User: The target is a bacterial plasmid stabilization system protein: MRTAYARSFIKDLKKLEGTDAYSRIHTLAFETVPQARTLGEVANLKKLTGYRDAYRIKLGEYRLGLTLEGETVVFRRVLHRKDIYRYFP

The starting binder is a nanobody, numbered sequentially along its chain: QLQLVETGGGLVKPGGSLRLSCVVSGFDLEDYFMAWVRQAPGKELEWVSTILAIVSTIYYEDSVRGRFTISTDNAKNTLYLQMSSLKPEDTAVYYCARPINGAPPQSLDLAPWGQGTQVTVSS

The predicted pose of the binder on its target:
């Protein structure tokens, strides 16, 4: 799949540098999801009710917020589960 | 004013090496996807490599993987492409460029970009 990365996602990810989750989130965003043929192949993915083409992926205590814009999956945020829904969608 | 200036091109024999440089002004290159693209005579623009230095992410087009190394010197705000094991098919004008915000790292939707530097691989 084609993937793109919002500047907010990059800033969120930089703040996680040095945490246990950093390498797993990095692999998911830059390798696993891009190599998948469809979002349905992505583990722990859920479409968010009430939003057009908004999704989240669970990874430990973290949530990745994604939007589907045409054929491109856009990574918007990666935040702790306690924080993600204040900022995403 | 955003500005990208490529240098380091030249004529080399097959199997040779070159290091391309791109000096960036007007923004901190560490914070953005930065790409090398190329255009051979009579051919379409081709993506070569992309780096996002702030989170240590690097991409290579398959034909250059293992031969080319993209890197940055963030203190000098400079992007590099170390090319080795050069082949005649690597002959092109090489550009450094920035994919537009929200575009994929391998996108050819680029702004800004430089004027290019010629690389010629010939006996």
């Amino acid at each position: 799949m084609r993937t793109a990365y919002a500047r907010s996602f990059i800033k969120d990810l930089k703040k996680l540098e040095g945490t246990d989750a950093y390498s797993r989130i990095h692999t998911l965003a830059f390798e696993t999801v891009p190599q998948a043929r469809t979002l349905g192949e992505v583990a722990n993915l859920k479409k968010l009710t009430g939003y057009r083409d908004a999704y989240r992926i669970k990874l430990g205590e973290y949530r990745l917020g994604l939007t589907l814009e045409g054929e491109t999956v856009v990574f918007r945020r990666v935040l702790h589960r306690k924080d993600i829904y204040r900022y995403f969608p | 004013q955003l500005q990208l200036v490529e240098t380091g091109g030249g004529l080399v024999k097959p199997g040779g090496s070159l290091r391309l440089s791109c000096v960036v002004s007007g923004f901190d290159l560490e914070d953005y996807f930065m790409a090398w693209v190329r255009q051979a005579p009579g051919k379409e623009l081709e993506w070569v490599s992309t780096i996002l230095a702030i989170v240590s992410t690097i991409y290579y087009e398959d034909s250059v993987r293992g031969r080319f190394t993209i890197s940055t010197d963030n203190a000098k705000n400079t992007l590099y492409l170390q090319m080795s094991s050069l082949k005649p098919e690597d002959t092109a004008v090489y550009y450094c460029a920035r994919p537009i915000n929200g575009a994929p790292p391998q996108s050819l939707d680029l702004a800004p970009w430089g004027q290019g530097t010629q690389v010629t691989v010939s006996s």

Expert: All structures here, and all verdicts on whether binding rises, falls or holds, are computed rather than measured.

User: The first trial is Y32->E + P104->Y. Binder Y32 in CDR1 rests against target R7, and binder P104 in CDR3 against target R2. What's this likely to do to binding?

Expert: Likely diminish it greatly. The variant has no reliably predicted pose. Losing the aromatic ring beside target R7 may matter, but this trial cannot separate the mutations. The starting design remains the parent.

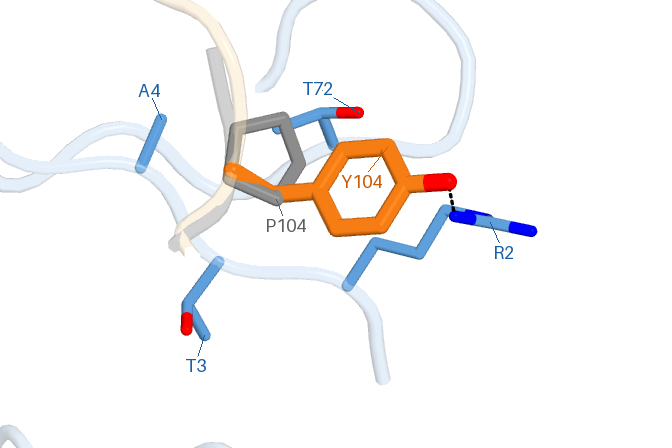
P104->Y near target R2, T3 and A4, with the old side chain gray, the new one orange and target residues blue. In every panel, a dashed line is a polar contact in that particular model; only those that persist from model to model count as bonds in the text.

User: Binder L52 in CDR2 lies against target I10. Is the L52->T variant likely to gain or lose affinity?

Expert: Likely to lose a great deal, and its placement becomes uncertain. Threonine is shorter and more polar, so it probably cannot replace leucine's hydrophobic contact with that helix.

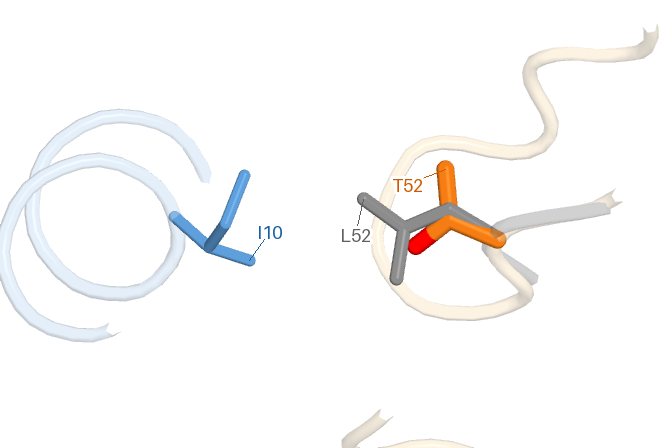
L52->T beside target I10, laid onto the parent's pose.

User: Binder V55 in CDR2 touches target L13 and F30 and has a backbone hydrogen bond to target H26. How does V55->S alter the interaction?

Expert: The predicted interaction is sharply diminished, with no dependable pose. Serine keeps the backbone but presumably offers too little nonpolar surface for this hydrophobic patch.

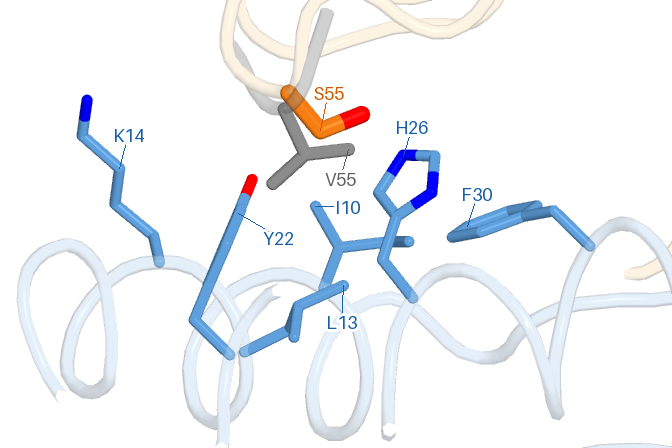
V55->S among target L13, H26 and F30, laid onto the parent's pose.

User: In CDR2, binder S56 grazes target H26, while binder T57 hydrogen-bonds to it and contacts target F30. Is S56->V + T57->D likely to harm binding?

Expert: Yes, likely very harmful. No convincing complex emerges. A charge against the ring of target F30 could be costly, though the valine may contribute too.

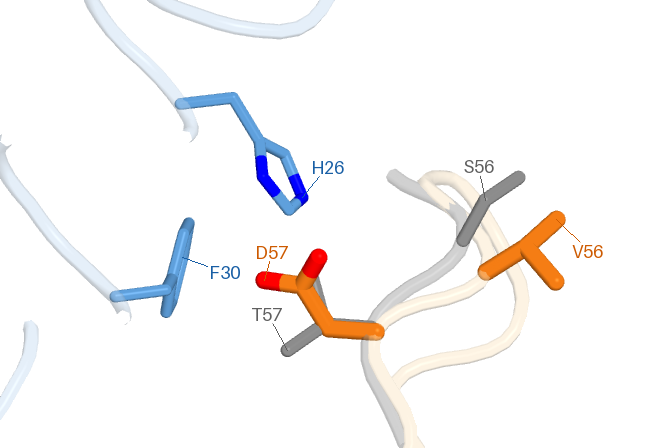
S56->V + T57->D near target H26 and F30, laid onto the parent's pose.

User: What's S56->Y + N101->H likely to do to binding? Binder S56 only brushes target H26, as binder N101 in CDR3 does target R7.

Expert: Likely diminish it. Both mutations put rings at the interface's edge, where they might crowd the target, but the pose is too uncertain to tell.

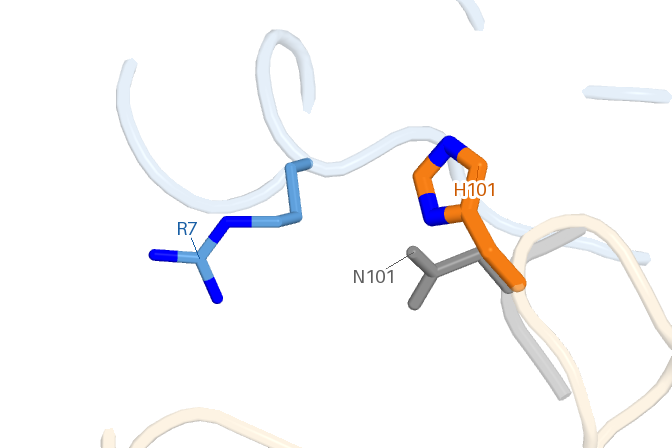
N101->H near target R7.

User: Binder T57 contacts target H26 and F30, and binder A103 in CDR3 skims target A4. Would T57->S + A103->W gain or lose affinity?

Expert: It likely loses much of its affinity, and cannot be placed reliably. Serine lacks a methyl group that may meet target F30, while tryptophan adds considerable bulk. Either could be responsible.

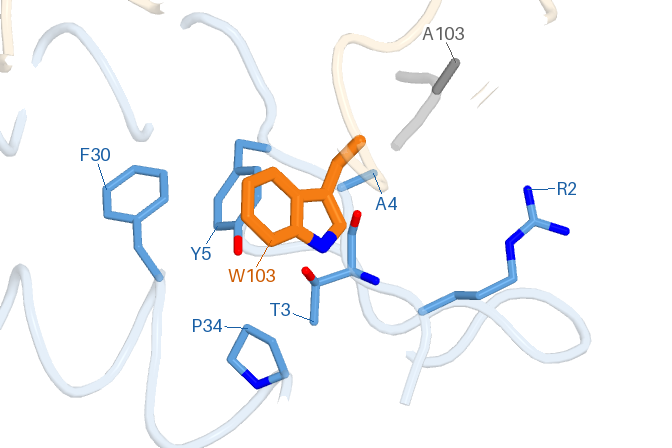
A103->W near target R2, T3, A4 and Y5, laid onto the parent's pose.

User: Binder Y32 leans on target R7, and binder I54 in CDR2 on target K14. How does Y32->N + I54->N alter the interaction?

Expert: It is predicted to be far weaker, with no trustworthy pose. Arginine and lysine have long hydrocarbon stems, which small polar asparagines probably cover poorly. Each mutation's share is unknown.

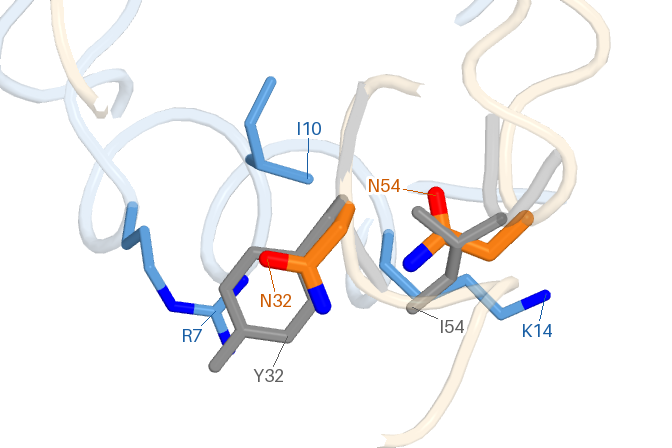
Y32->N + I54->N near target R7, I10 and K14, laid onto the parent's pose.

User: Is T57->V likely to be harmful, given binder T57's hydrogen bond to target H26 and contact with target F30?

Expert: No, likely highly beneficial, and this variant becomes the parent. V57 gives up the hydrogen bond but stays against target F30. Valine has threonine's branched shape with a methyl replacing the hydroxyl, which suggests that nonpolar contact is worth more here than that bond.

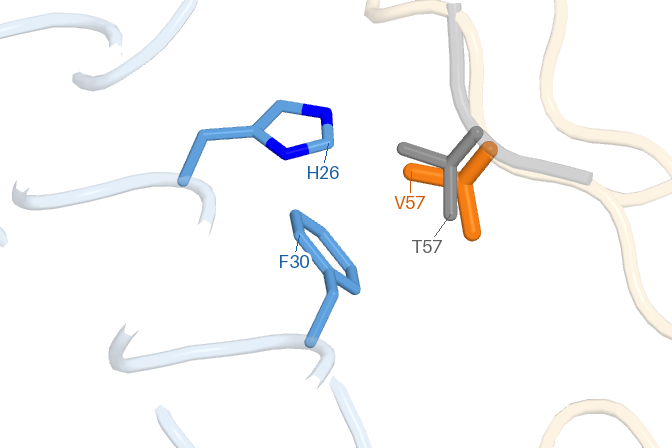
T57->V beside target H26 and F30.

User: Binder A103 makes only slight contact with target A4. What's A103->I likely to do to this parent's binding?

Expert: Likely diminish it. I103 reaches target R2. Binder I54 gains a backbone hydrogen bond to target K14, binder V55 touches that lysine, and binder Y59 hydrogen-bonds to target F30's backbone. However, binder P105 leaves target Y5, a loss that may outweigh those additions.

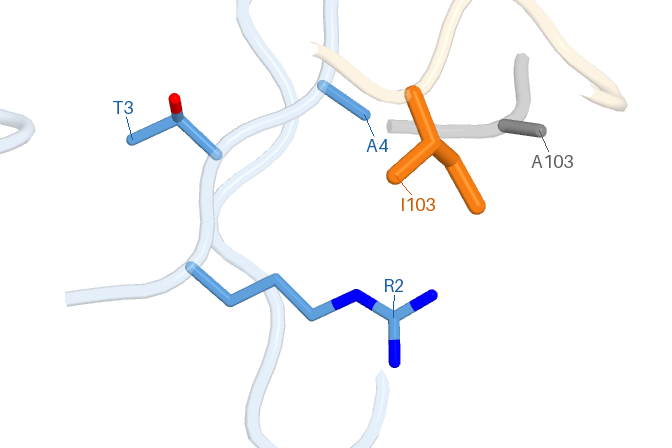
A103->I near target R2, T3 and A4.

User: Binder V55 sits against target L13 and F30, with its backbone bond to target H26. Is V55->W likely to gain or lose affinity?

Expert: Likely to lose affinity. W55 spreads across target I10, L13, K14, Y22, H26 and F30 and hydrogen-bonds to target E17 and Y22. Binder D31 gains a salt bridge to target K14, and binder N101 a hydrogen bond to target R7's backbone. Yet binder L52 loses target I10, so the large ring may displace a more valuable contact.

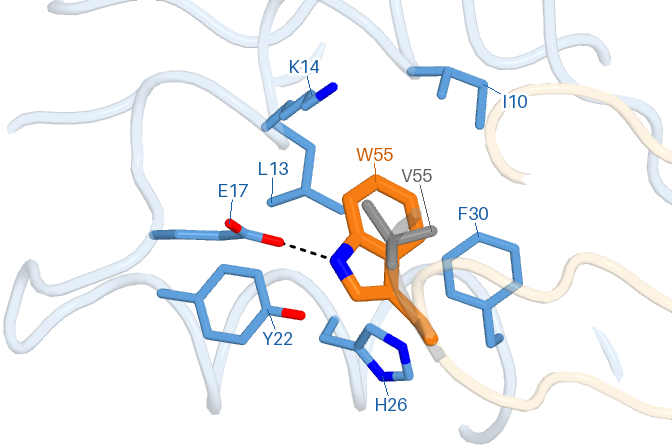
V55->W among target I10, L13, K14, E17, Y22, H26 and F30.

User: How does V55->L, at that same spot by target L13, H26 and F30, alter the interaction?

Expert: The predicted interaction is enhanced, so L55 joins V57 in the parent. Leucine keeps valine's contacts and adds target I10, K14 and Y22, while binder F33 in CDR1 also meets target I10. It appears to fill the space between the helices without dislodging binder L52.

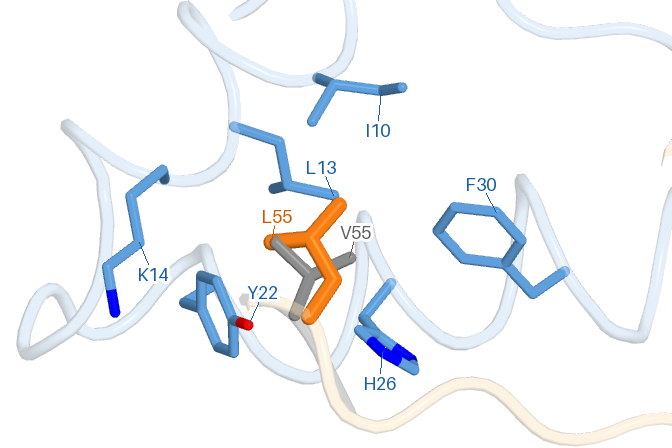
V55->L among target I10, L13, K14, Y22, H26 and F30.

User: Binder I54 lies along target K14. Is I54->H likely to hurt binding?

Expert: Yes, likely severely. H54 still touches target K14, but the binder's pose shifts. A flat, polar ring may seat against the lysine's stem less well than isoleucine does.

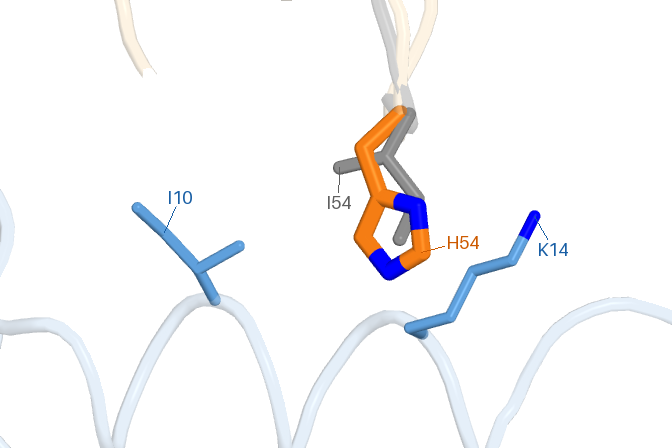
I54->H near target I10 and K14.

User: In this parent, binder P104 contacts target R2 and A4. What's P104->Y alone likely to do to binding?

Expert: Likely little or nothing, so the parent keeps proline. Y104 lies against target R2 and hydrogen-bonds to it, and binder Y59 bonds to target F30's backbone, but binder F33 loses target I10. These changes may cancel. The result also points to Y32->E as the main liability in the first trial, although that parent differs.

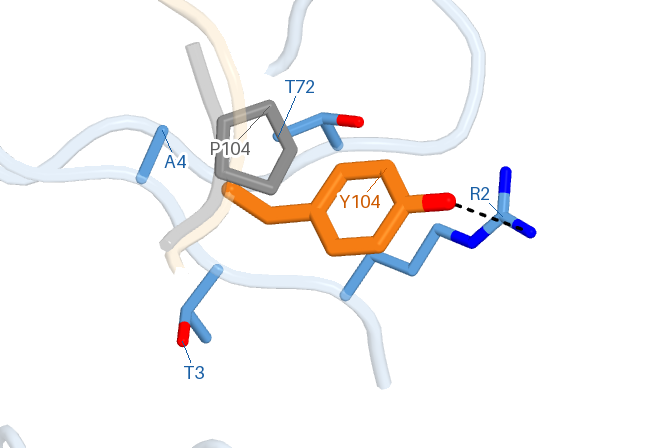
P104->Y near target R2, T3, A4 and T72.

User: Would P104->D, replacing the same proline against target R2 and A4, gain or lose affinity?

Expert: It likely loses affinity. D104 only skims target R2, T3 and A4. An opposite charge near the arginine apparently cannot replace the contact surface of a proline or tyrosine ring.

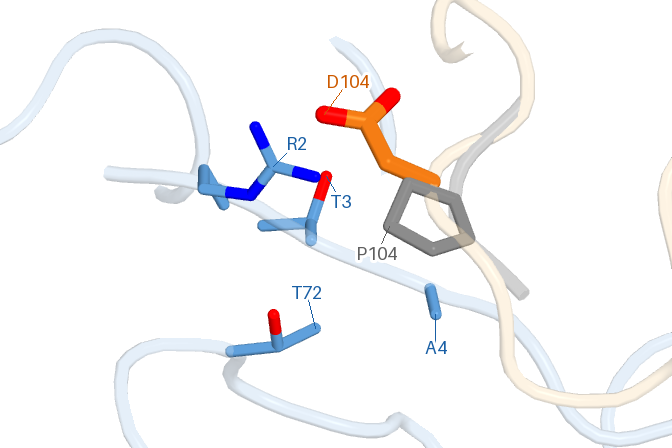
P104->D near target R2, T3 and A4.

User: Binder L52 meets target I10, and binder I54 meets target K14. How does L52->P + I54->V alter the interaction?

Expert: It is expected to weaken drastically, and the binder has no well-defined placement. Proline could distort CDR2, and valine shortens the reach toward target K14, but neither effect is isolated.

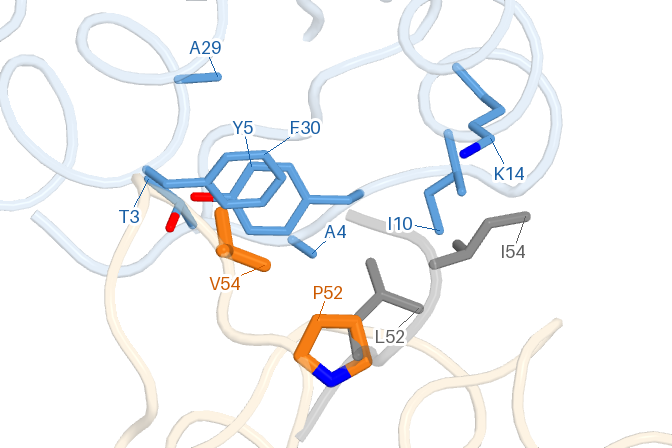
L52->P + I54->V near target I10, K14 and F30, laid onto the parent's pose.

User: Binder N101 lightly touches target A6 and R7, while binder P104 rests on target R2 and A4. Is N101->S + P104->G likely to be harmful?

Expert: Yes, likely harmful. S101 has no lasting target contact, and G104 only grazes target T3 and A4. Binder Y59 gains a hydrogen bond to target F30's backbone, while binder F33 loses target I10. The smaller residues probably offer less surface, and glycine may loosen the loop.

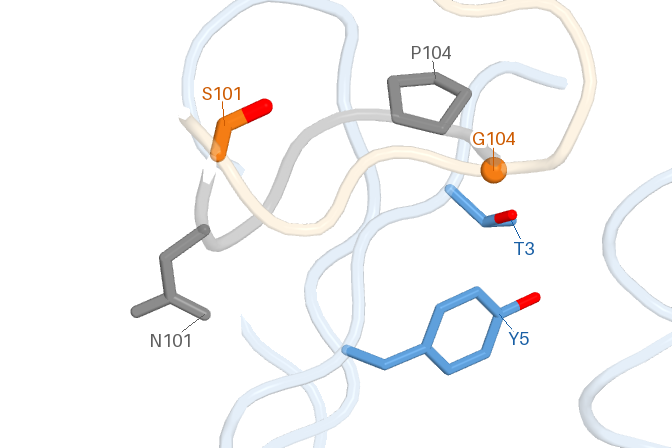
N101->S + P104->G with target T3 and Y5, the parent laid onto the variant's pose.

User: What's N101->E + A111->D likely to do to binding? Binder N101 brushes target A6 and R7, and binder A111, also in CDR3, has no consistent target contact.

Expert: Likely enhance it, and both mutations enter the parent. E101 lies against target R7 and hydrogen-bonds to its backbone, while D111 still makes no stable contact. Glutamate's reach and negative charge plausibly suit the arginine, but neither mutation is tried alone, so the gain belongs to the pair.

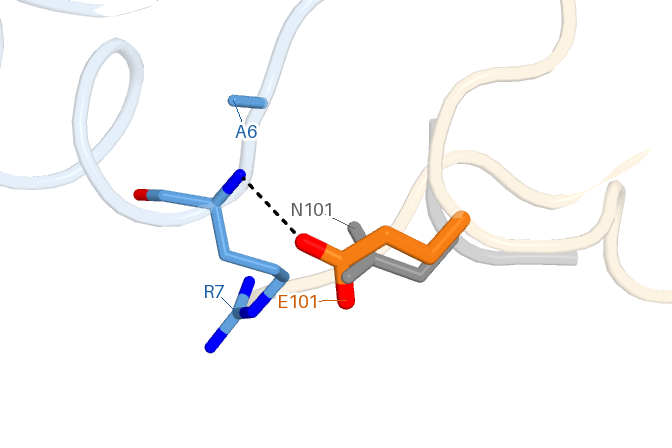
N101->E beside target A6 and R7.

User: Binder A103 grazes target A4, and binder P105 in CDR3 sits against target Y5. Is A103->W + P105->S likely to gain or lose affinity?

Expert: Likely to lose a great deal. W103 only just reaches target T3, and S105 has no persistent contact, although binder Y59 gains a hydrogen bond to target F30's backbone. Losing proline's fit against the tyrosine ring, adding bulk at 103, or both could explain it.

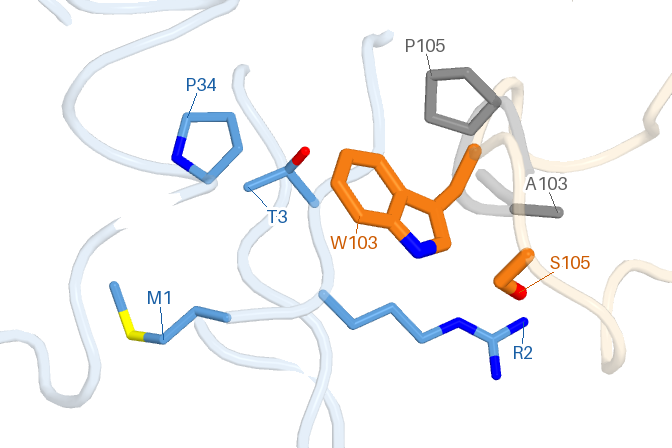
A103->W + P105->S near target M1, R2, T3 and P34, the parent laid onto the variant's pose.

User: Which design ranks best overall, and what does this target want from a binder?

Expert: The best carries V55->L + T57->V + N101->E + A111->D. It is predicted to bind far better than the start, with a confidently modelled interface: QLQLVETGGGLVKPGGSLRLSCVVSGFDLEDYFMAWVRQAPGKELEWVSTILAILSVIYYEDSVRGRFTISTDNAKNTLYLQMSSLKPEDTAVYYCARPIEGAPPQSLDLDPWGQGTQVTVSS

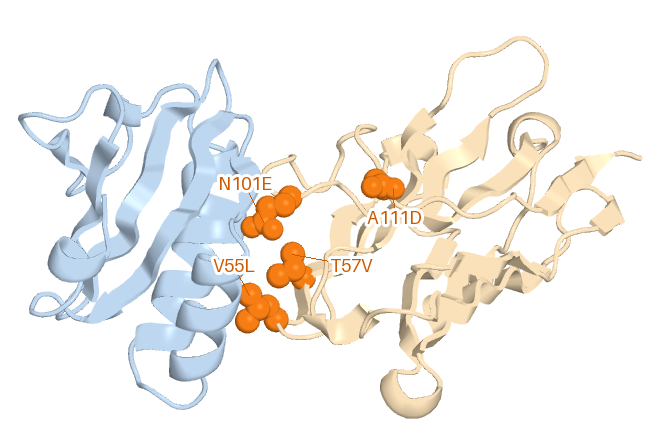
The whole final complex, with the target pale blue, the binder pale orange and side chains that differ from the start as orange spheres.

The predictions favor a hydrophobic CDR2 against the target's helices: leucine at 52 on target I10, isoleucine at 54 along target K14, and valine at 57 on target F30. At binder position 55 they prefer leucine, which spans target I10, L13, K14, Y22 and F30, over smaller side chains or tryptophan.

Around that core, the favored design holds target R7 with binder D31's backbone hydrogen bond, aromatic Y32 and the long, acidic E101, which is assessed only together with D111. The rings of binder F33 and P105 meet target Y5, and binder position 104 accepts proline or tyrosine.

The predictions argue against polar replacements at binder 52, 54 and 55, bulk at 103 and aspartate at 104. They also suggest that extra contacts may not pay when they pull binder L52 from target I10 or binder P105 from target Y5.